Interviewer: The target is a DinB family protein from Pedobacter frigiditerrae: MNPPQTQEYPEWGKTYIKLVEGDVIELLTQQASDFPNFINNLIEKGDYAYAPGKWTIKELIGHIIDTERILVYRLLCIARGEKAALPGFEEDDYVASAHFKDRSLFSFSEEFALMRKSNMYFINSLNEAELSNVGNANGKDMTARSLVFVLAGHILHHVNVIKERYL

The starting minibinder is: SDFDNTLERRKDYDFSPRGMRLLDRLEEVLRGLDAEYVAARARGDRGRIEAIEAERRELKRAVKRAVFNADERSYRRAERLLAAA

Computed backbone of the complex, before any changes:
């Protein structure tokens, strides 16, 4: 799958898409095991936050899981030719409501592994025409292809944040 | 949050000068709220803690919308909220 061109995604997508190198399908597949293993190695740090007002590790991981659901929903809609504007989401409001502190890191890692595995069947079914479909999410146009790259890059981004700020 | 990284790495984006000023001001206001948050936690003031958390979310939401939408209404709202902070 070729990387999206710059006009295929809004400014906020750049941060995630630029991190993706090589074959995105291989990367997404590897993340189904690599990210749960990474989570499981954080066992005693789940409630840690590096500064006031920052998410704990559990909250950050829960956000990743929420984001996978929302991005795959957007991907589904756009790949199916949906023209209606899709809603945005306020990440801080979702985390504030979610009670992620009451879950174990292990339950998150199991959920992500199953969720990504399921999503890979859908992603692998997409053809070039579907990947080139343009939809609107949170007031911005983007291609289905760009969302596939954001899915992979969002994991890379947050793994870097955990390593740089929390470890 | 994803927006916390945007704020920290704002130079990697193509934000307007008006947007960059909002991000600079937001960072300053959040530092003040962080200091107050620490104090409120030390005295067990749950009401003030919750108020600070809600204010952080509102300010971050308004500035995020302003810099990514880049329209006059969003800019004015963010400017008003930061001026009152």
């Amino acid at each position: 799958m070729n990387p999206p061109q710059t006009q295929e995604y809004p400014e906020w997508g750049k941060t995630y898409i630029k991190l993706v190198e090589g074959d995105v399908i291989e990367l997404l597949t590897q993340q189904a095991s690599d990210f749960p293993n990474f989570i499981n190695n954080l066992i005693e740090k789940g409630d840690y936050a590096y500064a006031p007002g920052k998410w704990t590790i559990k909250e950050l991981i829960g956000h990743i899981i929420d984001t996978e659901r929302i991005l795959v929903y957007r991907l589904l809609c756009i790949a199916r030719g949906e023209k209606a504007a899709l809603p945005g989401f306020e990440e801080d409001d979702y985390v504030a409501s979610a009670h992620f502190k009451d879950r174990s890191l292990f339950s998150f890692s199991e959920e992500f592994a199953l969720m990504r595995k399921s999503n890979m069947y859908f992603i692998n079914s997409l053809n070039e025409a579907e990947l080139s479909n343009v939809g609107n999410a949170n007031g911005k146009d983007m291609t289905a292809r760009s969302l596939v790259f954001v899915l992979a890059g969002h994991i890379l981004h947050h793994v870097n944040v955990i390593k740089e700020r929390y470890l | 949050s994803d927006f916390d990284n945007t704020l920290e790495r704002r130079k990697d984006y193509d934000f307007s000068p008006r947007g960059m000023r909002l991000l600079d001001r937001l960072e300053e206001v959040l530092r003040g709220l962080d200091a107050e948050y620490v104090a409120a936690r030390a005295r067990g003031d749950r009401g003030r803690i919750e108020a600070i958390e809600a204010e952080r979310r509102e300010l971050k939401r308004a500035v995020k919308r302003a810099v990514f939408n880049a329209d006059e209404r969003s800019y004015r709202r963010a400017e008003r909220l930061l001026a009152a902070a």

Designer: All structures and binding effects here are model predictions, not experimental findings.

Interviewer: Characterise the predicted binding outcome of the binder mutation D12H.

Designer: Impaired binding is predicted. The binder's D12, in helix 1, makes a backbone hydrogen bond to target K14 and a salt bridge with target K18. Histidine gives up the negative charge, which may be why no reliable complex emerges. The starting sequence remains the working design.

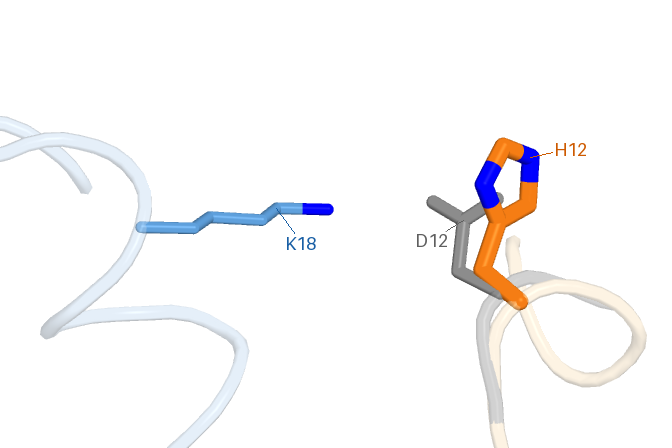
D12H beside target K18, with the old side chain gray, the new one orange and target residues blue. In every panel, a dashed line is a polar contact in that particular model; the description keeps to bonds found in a majority of the models.

Interviewer: If we swap in K64H, is the binder expected to hold on any differently?

Designer: Yes, it is predicted to lose much of its hold. K64 in helix 3 forms a salt bridge with target E90. Shorter and mostly neutral, histidine is probably a poor substitute, and the model cannot place the binder with confidence.

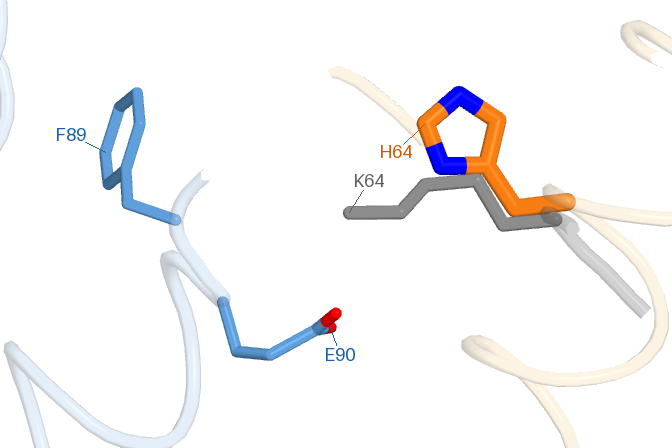
K64H with target F89 and E90.

Interviewer: True or false: R41E+F68W would cost the binder some predicted binding.

Designer: False; the predicted gain is large, and this becomes the working design. Position 41 in helix 2 has no lasting target contact either way. In helix 3, W68 keeps phenylalanine's packing against target W12 and its backbone hydrogen bond to target K140. A larger ring could cover more surface, but the contacts don't explain the gain, and neither mutation can be credited alone.

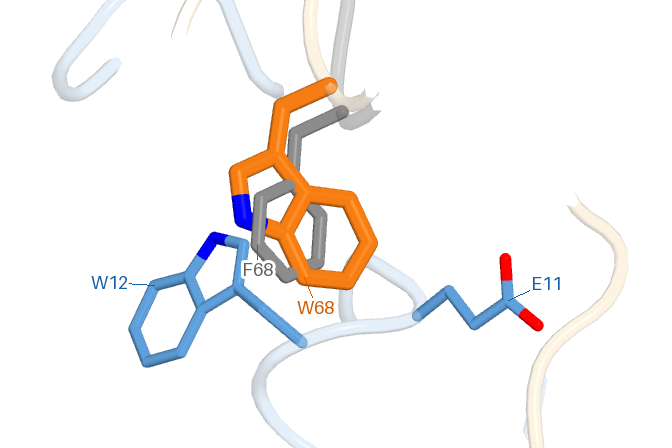
F68W with target E11 and W12.

Interviewer: What is the predicted outcome of D14E?

Designer: Severely impaired binding, with no dependable pose. The binder's D14, in the loop after helix 1, hydrogen-bonds through its backbone to target E11 while lying near that residue's like charge. A longer acid might worsen the repulsion or disturb the loop.

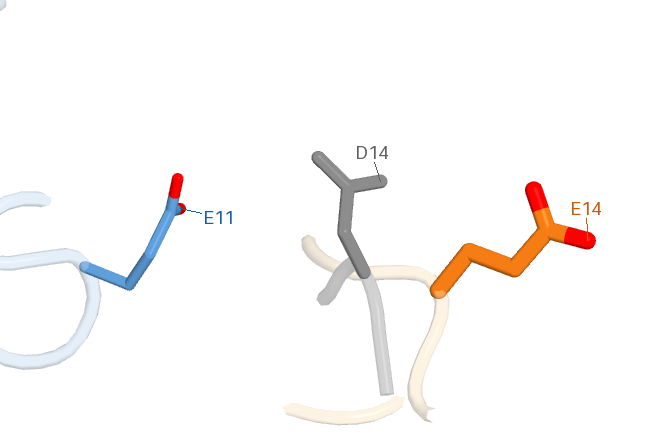
D14E with target E11.

Interviewer: With D14E+V67L, does the modelled hold change?

Designer: Yes, it weakens greatly. E14 retains the backbone bond to target E11, and position 67 in helix 3 makes no consistent contact as valine or leucine. The binder shifts: its D2 and K64 gain salt bridges to target R74 and D92 respectively, but its S1 leaves target W55 and E91. New contacts apparently need not mean a better fit.

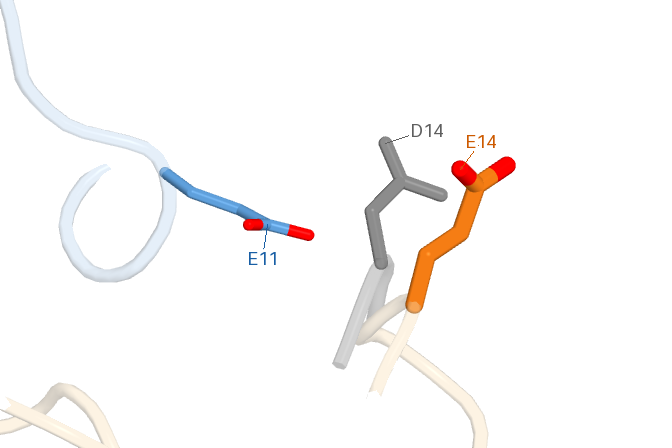
D14E, in the double mutant, with target E11.

Interviewer: True or false: S1A+D34E would cost predicted binding.

Designer: True, a great deal. The binder's N-terminal S1 packs against target W55 and E91 and hydrogen-bonds to E91. Alanine, lacking the hydroxyl, only grazes target W12, Y16 and H63. Neighbouring D2 loses its hydrogen bonds to target H63 and H154, and F3 its backbone bond to target E91. Position 34 in helix 2 rests on target P52 either way, so I suspect the terminus, though the pair leaves that unproven.

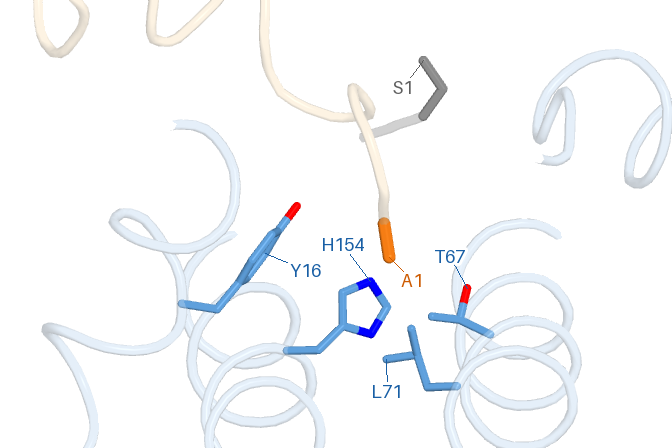
S1A with target Y16, T67, L71 and H154, the old binder laid onto the new pose.

Interviewer: Characterise the predicted outcome of S1R+D2L.

Designer: Binding is heavily impaired in the prediction, and no credible pose is found. The binder's D2 opens helix 1 and hydrogen-bonds to target Y16, H63, H154 and H158. Leucine's side chain can make no such bonds, and arginine adds bulk where serine fitted. Either could be responsible.

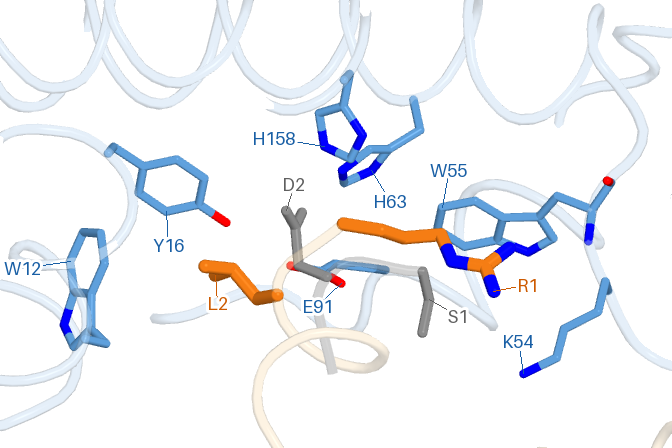
S1R+D2L with target W12, Y16, K54, W55, H63, E91 and H158.

Interviewer: If we swap in V38L+R56A, is the hold expected to differ?

Designer: Yes, it is predicted to drop sharply. In helix 2, L38 packs against target P52, which valine only brushed. In helix 3, alanine forfeits R56's contact with target G53. Farther off, the binder's S1 stops packing on target E91, and D12 loses its backbone bond to target K14. The local gain seems outweighed, but the blame can't be divided.

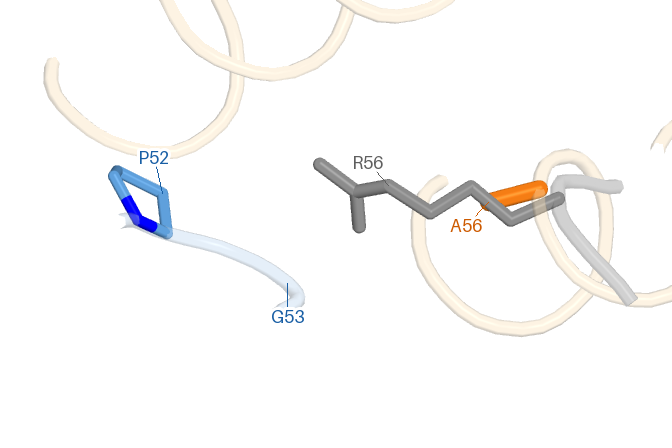
R56A with target P52 and G53.

Interviewer: True or false: Y13T+W68M would cost predicted binding.

Designer: True, the loss is large and the binder's placement becomes uncertain. Its loop residue Y13 lies against target E11 and hydrogen-bonds to target T15, while W68 packs on target W12. Both broad rings give way to smaller side chains, plausibly leaving this patch poorly covered.

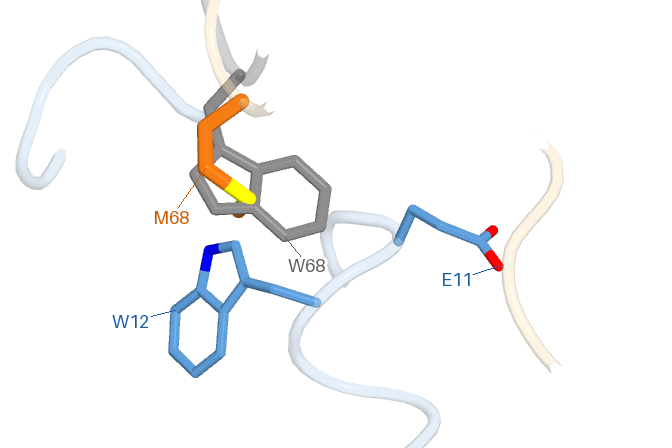
W68M with target E11 and W12.

Interviewer: What outcome is predicted for E8Q+D34G?

Designer: Greatly impaired binding. E8 in helix 1 forms a salt bridge with target R165, which neutral glutamine hardly reaches. G34 has little of aspartate's contact with target P52, and glycine may also loosen helix 2. Both mutations remove something, so either may contribute.

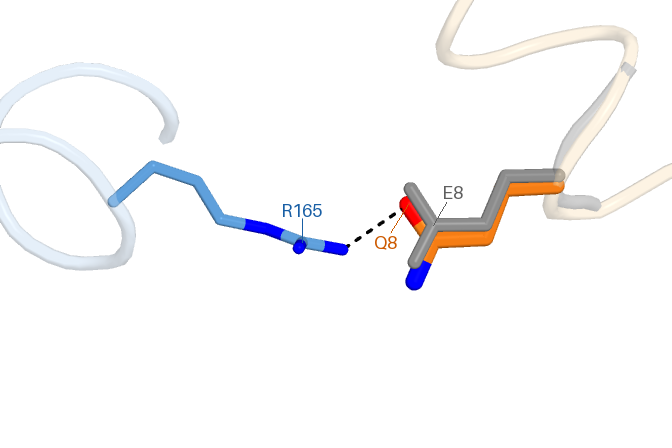
E8Q with target R165.

Interviewer: Would F3Y+D12N change the modelled hold?

Designer: Yes, much of it goes, leaving no trustworthy pose. Both residues sit in helix 1 and make backbone hydrogen bonds, F3 to target E91 and D12 to target K14. The new side chains could in principle preserve those, so the contacts offer no clear explanation. As with D12H, though, an acid near target lysines disappears.

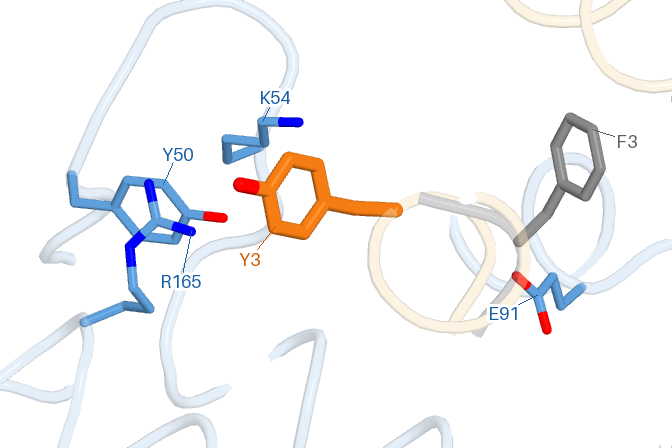
F3Y with target Y50, K54, E91 and R165, the variant laid onto the earlier design's pose.

Interviewer: True or false: V67L alone would cost predicted binding.

Designer: True, and by a wide margin. Neither side chain touches the target steadily, yet the binder's D2 loses its hydrogen bond to target H63 and its packing on target E91, while D12 loses its bond to target K14. The effect looks indirect, perhaps through altered packing within the binder.

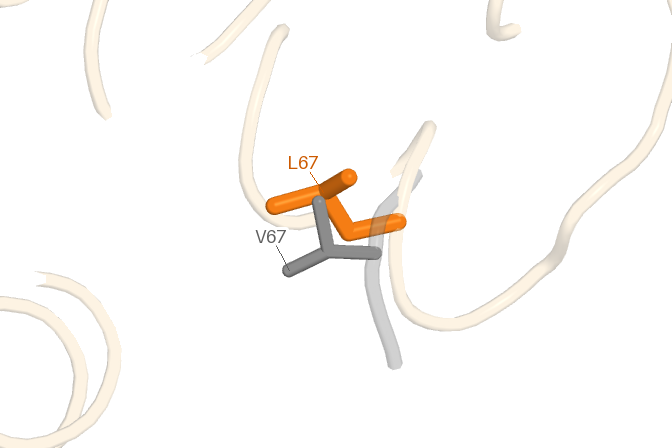
V67L, with no target residue close enough to draw.

Interviewer: Characterise the predicted outcome of N5F.

Designer: Improved binding is predicted, so N5F joins the working design. N5 in helix 1 packs against target H157 and hydrogen-bonds to it. Phenylalanine surrenders that bond but packs against both H157 and target T15. The wider nonpolar contact probably more than repays the loss.

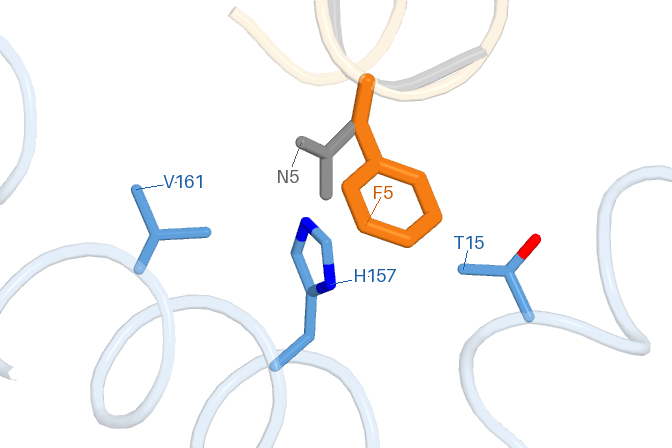
N5F with target T15, H157 and V161.

Interviewer: If we swap in K64I, is the hold expected to change?

Designer: Yes, it is predicted to be far weaker, without a convincing pose. Isoleucine cannot reproduce lysine's salt bridge with target E90, and it presents a nonpolar side chain to an acidic loop.

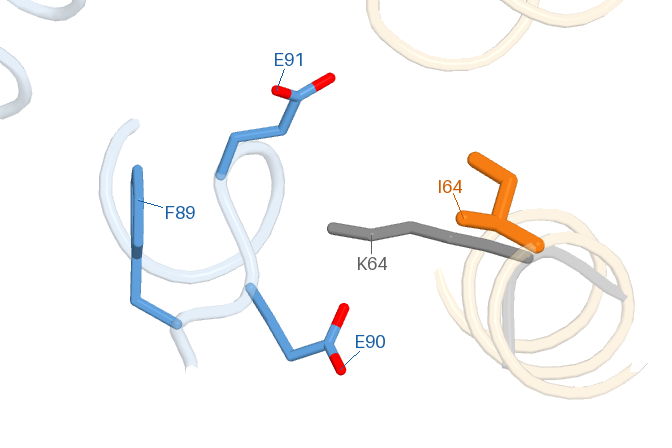
K64I with target F89, E90 and E91, the variant laid onto the earlier design's pose.

Interviewer: True or false: K64T would cost predicted binding.

Designer: True, predicted binding falls. Threonine makes no sustained target contact, and the binder's S1 and D2 stop packing against target E91. Histidine, isoleucine and threonine all lack lysine's long, positively charged arm, which suggests the bridge to target E90 matters.

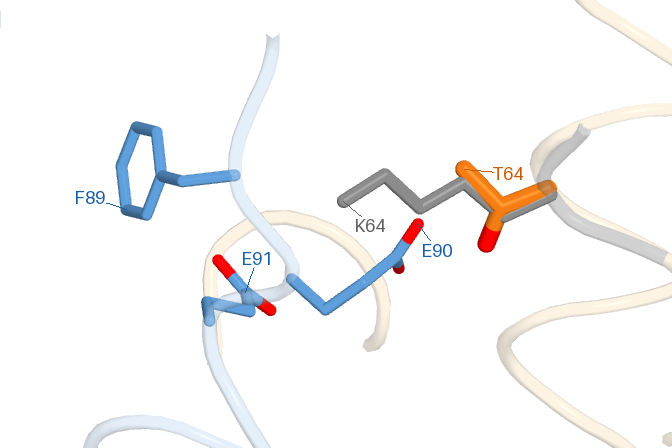
K64T with target F89, E90 and E91.

Interviewer: What is the predicted outcome of T6I+V38I?

Designer: Improved binding, and both mutations enter the working design. In helix 1, I6 packs on target W12, where threonine had no stable contact. In helix 2, I38 settles against target P52, which valine scarcely met. The binder's F3 and Y13 also gain packing on target W12. Fuller nonpolar coverage is a likely reason, though neither mutation is tested alone.

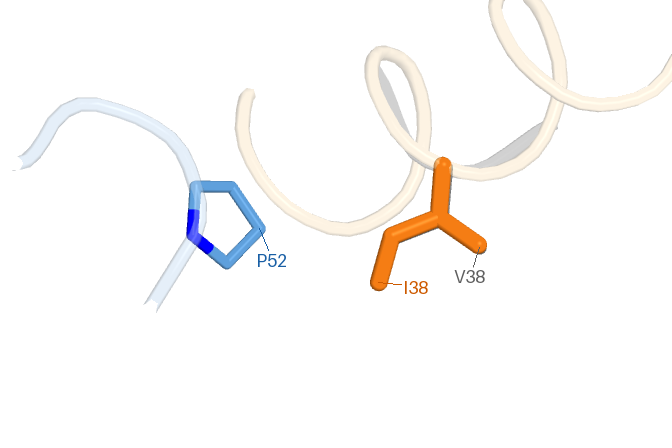
V38I with target P52.

Interviewer: With S1L, is the binder expected to hold on any differently?

Designer: Yes, it is predicted to lose some hold. Leucine trades serine's packing on target W55 and E91 for target Y16, T67, F89 and H154, with backbone bonds to target H63 and E91. The binder's D2 rearranges, gaining target H157 but losing its hydrogen bond to target H63 and its side-chain bond to target Y16. As with S1A+D34E, replacing serine seems to unsettle D2.

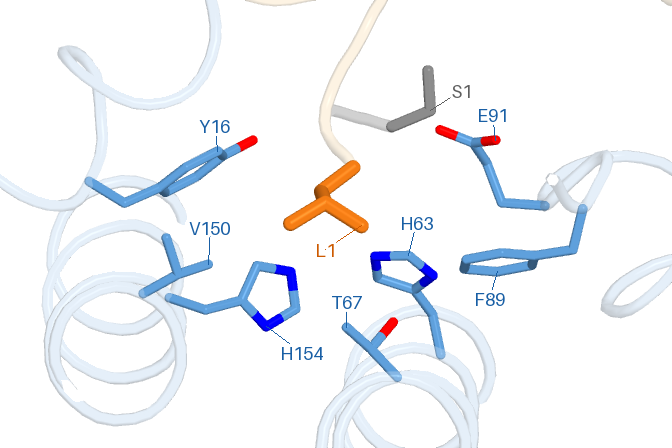
S1L with target Y16, H63, T67, F89, E91, V150 and H154, the old binder laid onto the new pose.

Interviewer: Which design is best overall?

Designer: The one carrying N5F+T6I+V38I+R41E+F68W, with a confidently modelled interface and far better predicted binding than the start: SDFDFILERRKDYDFSPRGMRLLDRLEEVLRGLDAEYIAAEARGDRGRIEAIEAERRELKRAVKRAVWNADERSYRRAERLLAAA

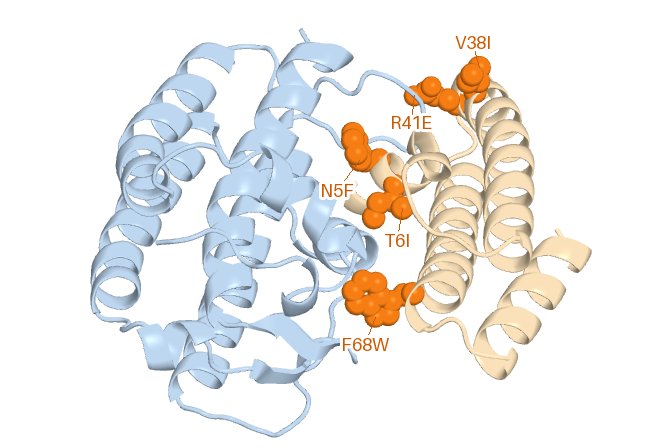
The final complex, with the target pale blue, the binder pale orange and side chains that differ from the start as orange spheres.

Interviewer: What does this target want from a binder?

Designer: The predictions favor a small, polar N-terminus: S1 against target W55 and E91, and D2 bonding to target Y16, H63, H154 and H158. They favor nonpolar and aromatic coverage of target W12 by the binder's F3, I6, Y13 and W68, with F5 on target T15 and H157, and I38 on target P52. Only F5's benefit is shown in isolation.

Charges are best kept complementary. The binder's K64 meets target E90, and its untested R57, K60, R61 and R65 also pair with the acidic stretch of target E90, D92 and D93. Its D4 and E8 face target K54 and R165, and aspartate is preferred at binder position 12, near target K14 and K18.

The predictions argue against replacing the binder's S1 or K64, stripping its acids, or shrinking Y13 and W68 together. They also disfavor D14E and V67L, conservative though both look.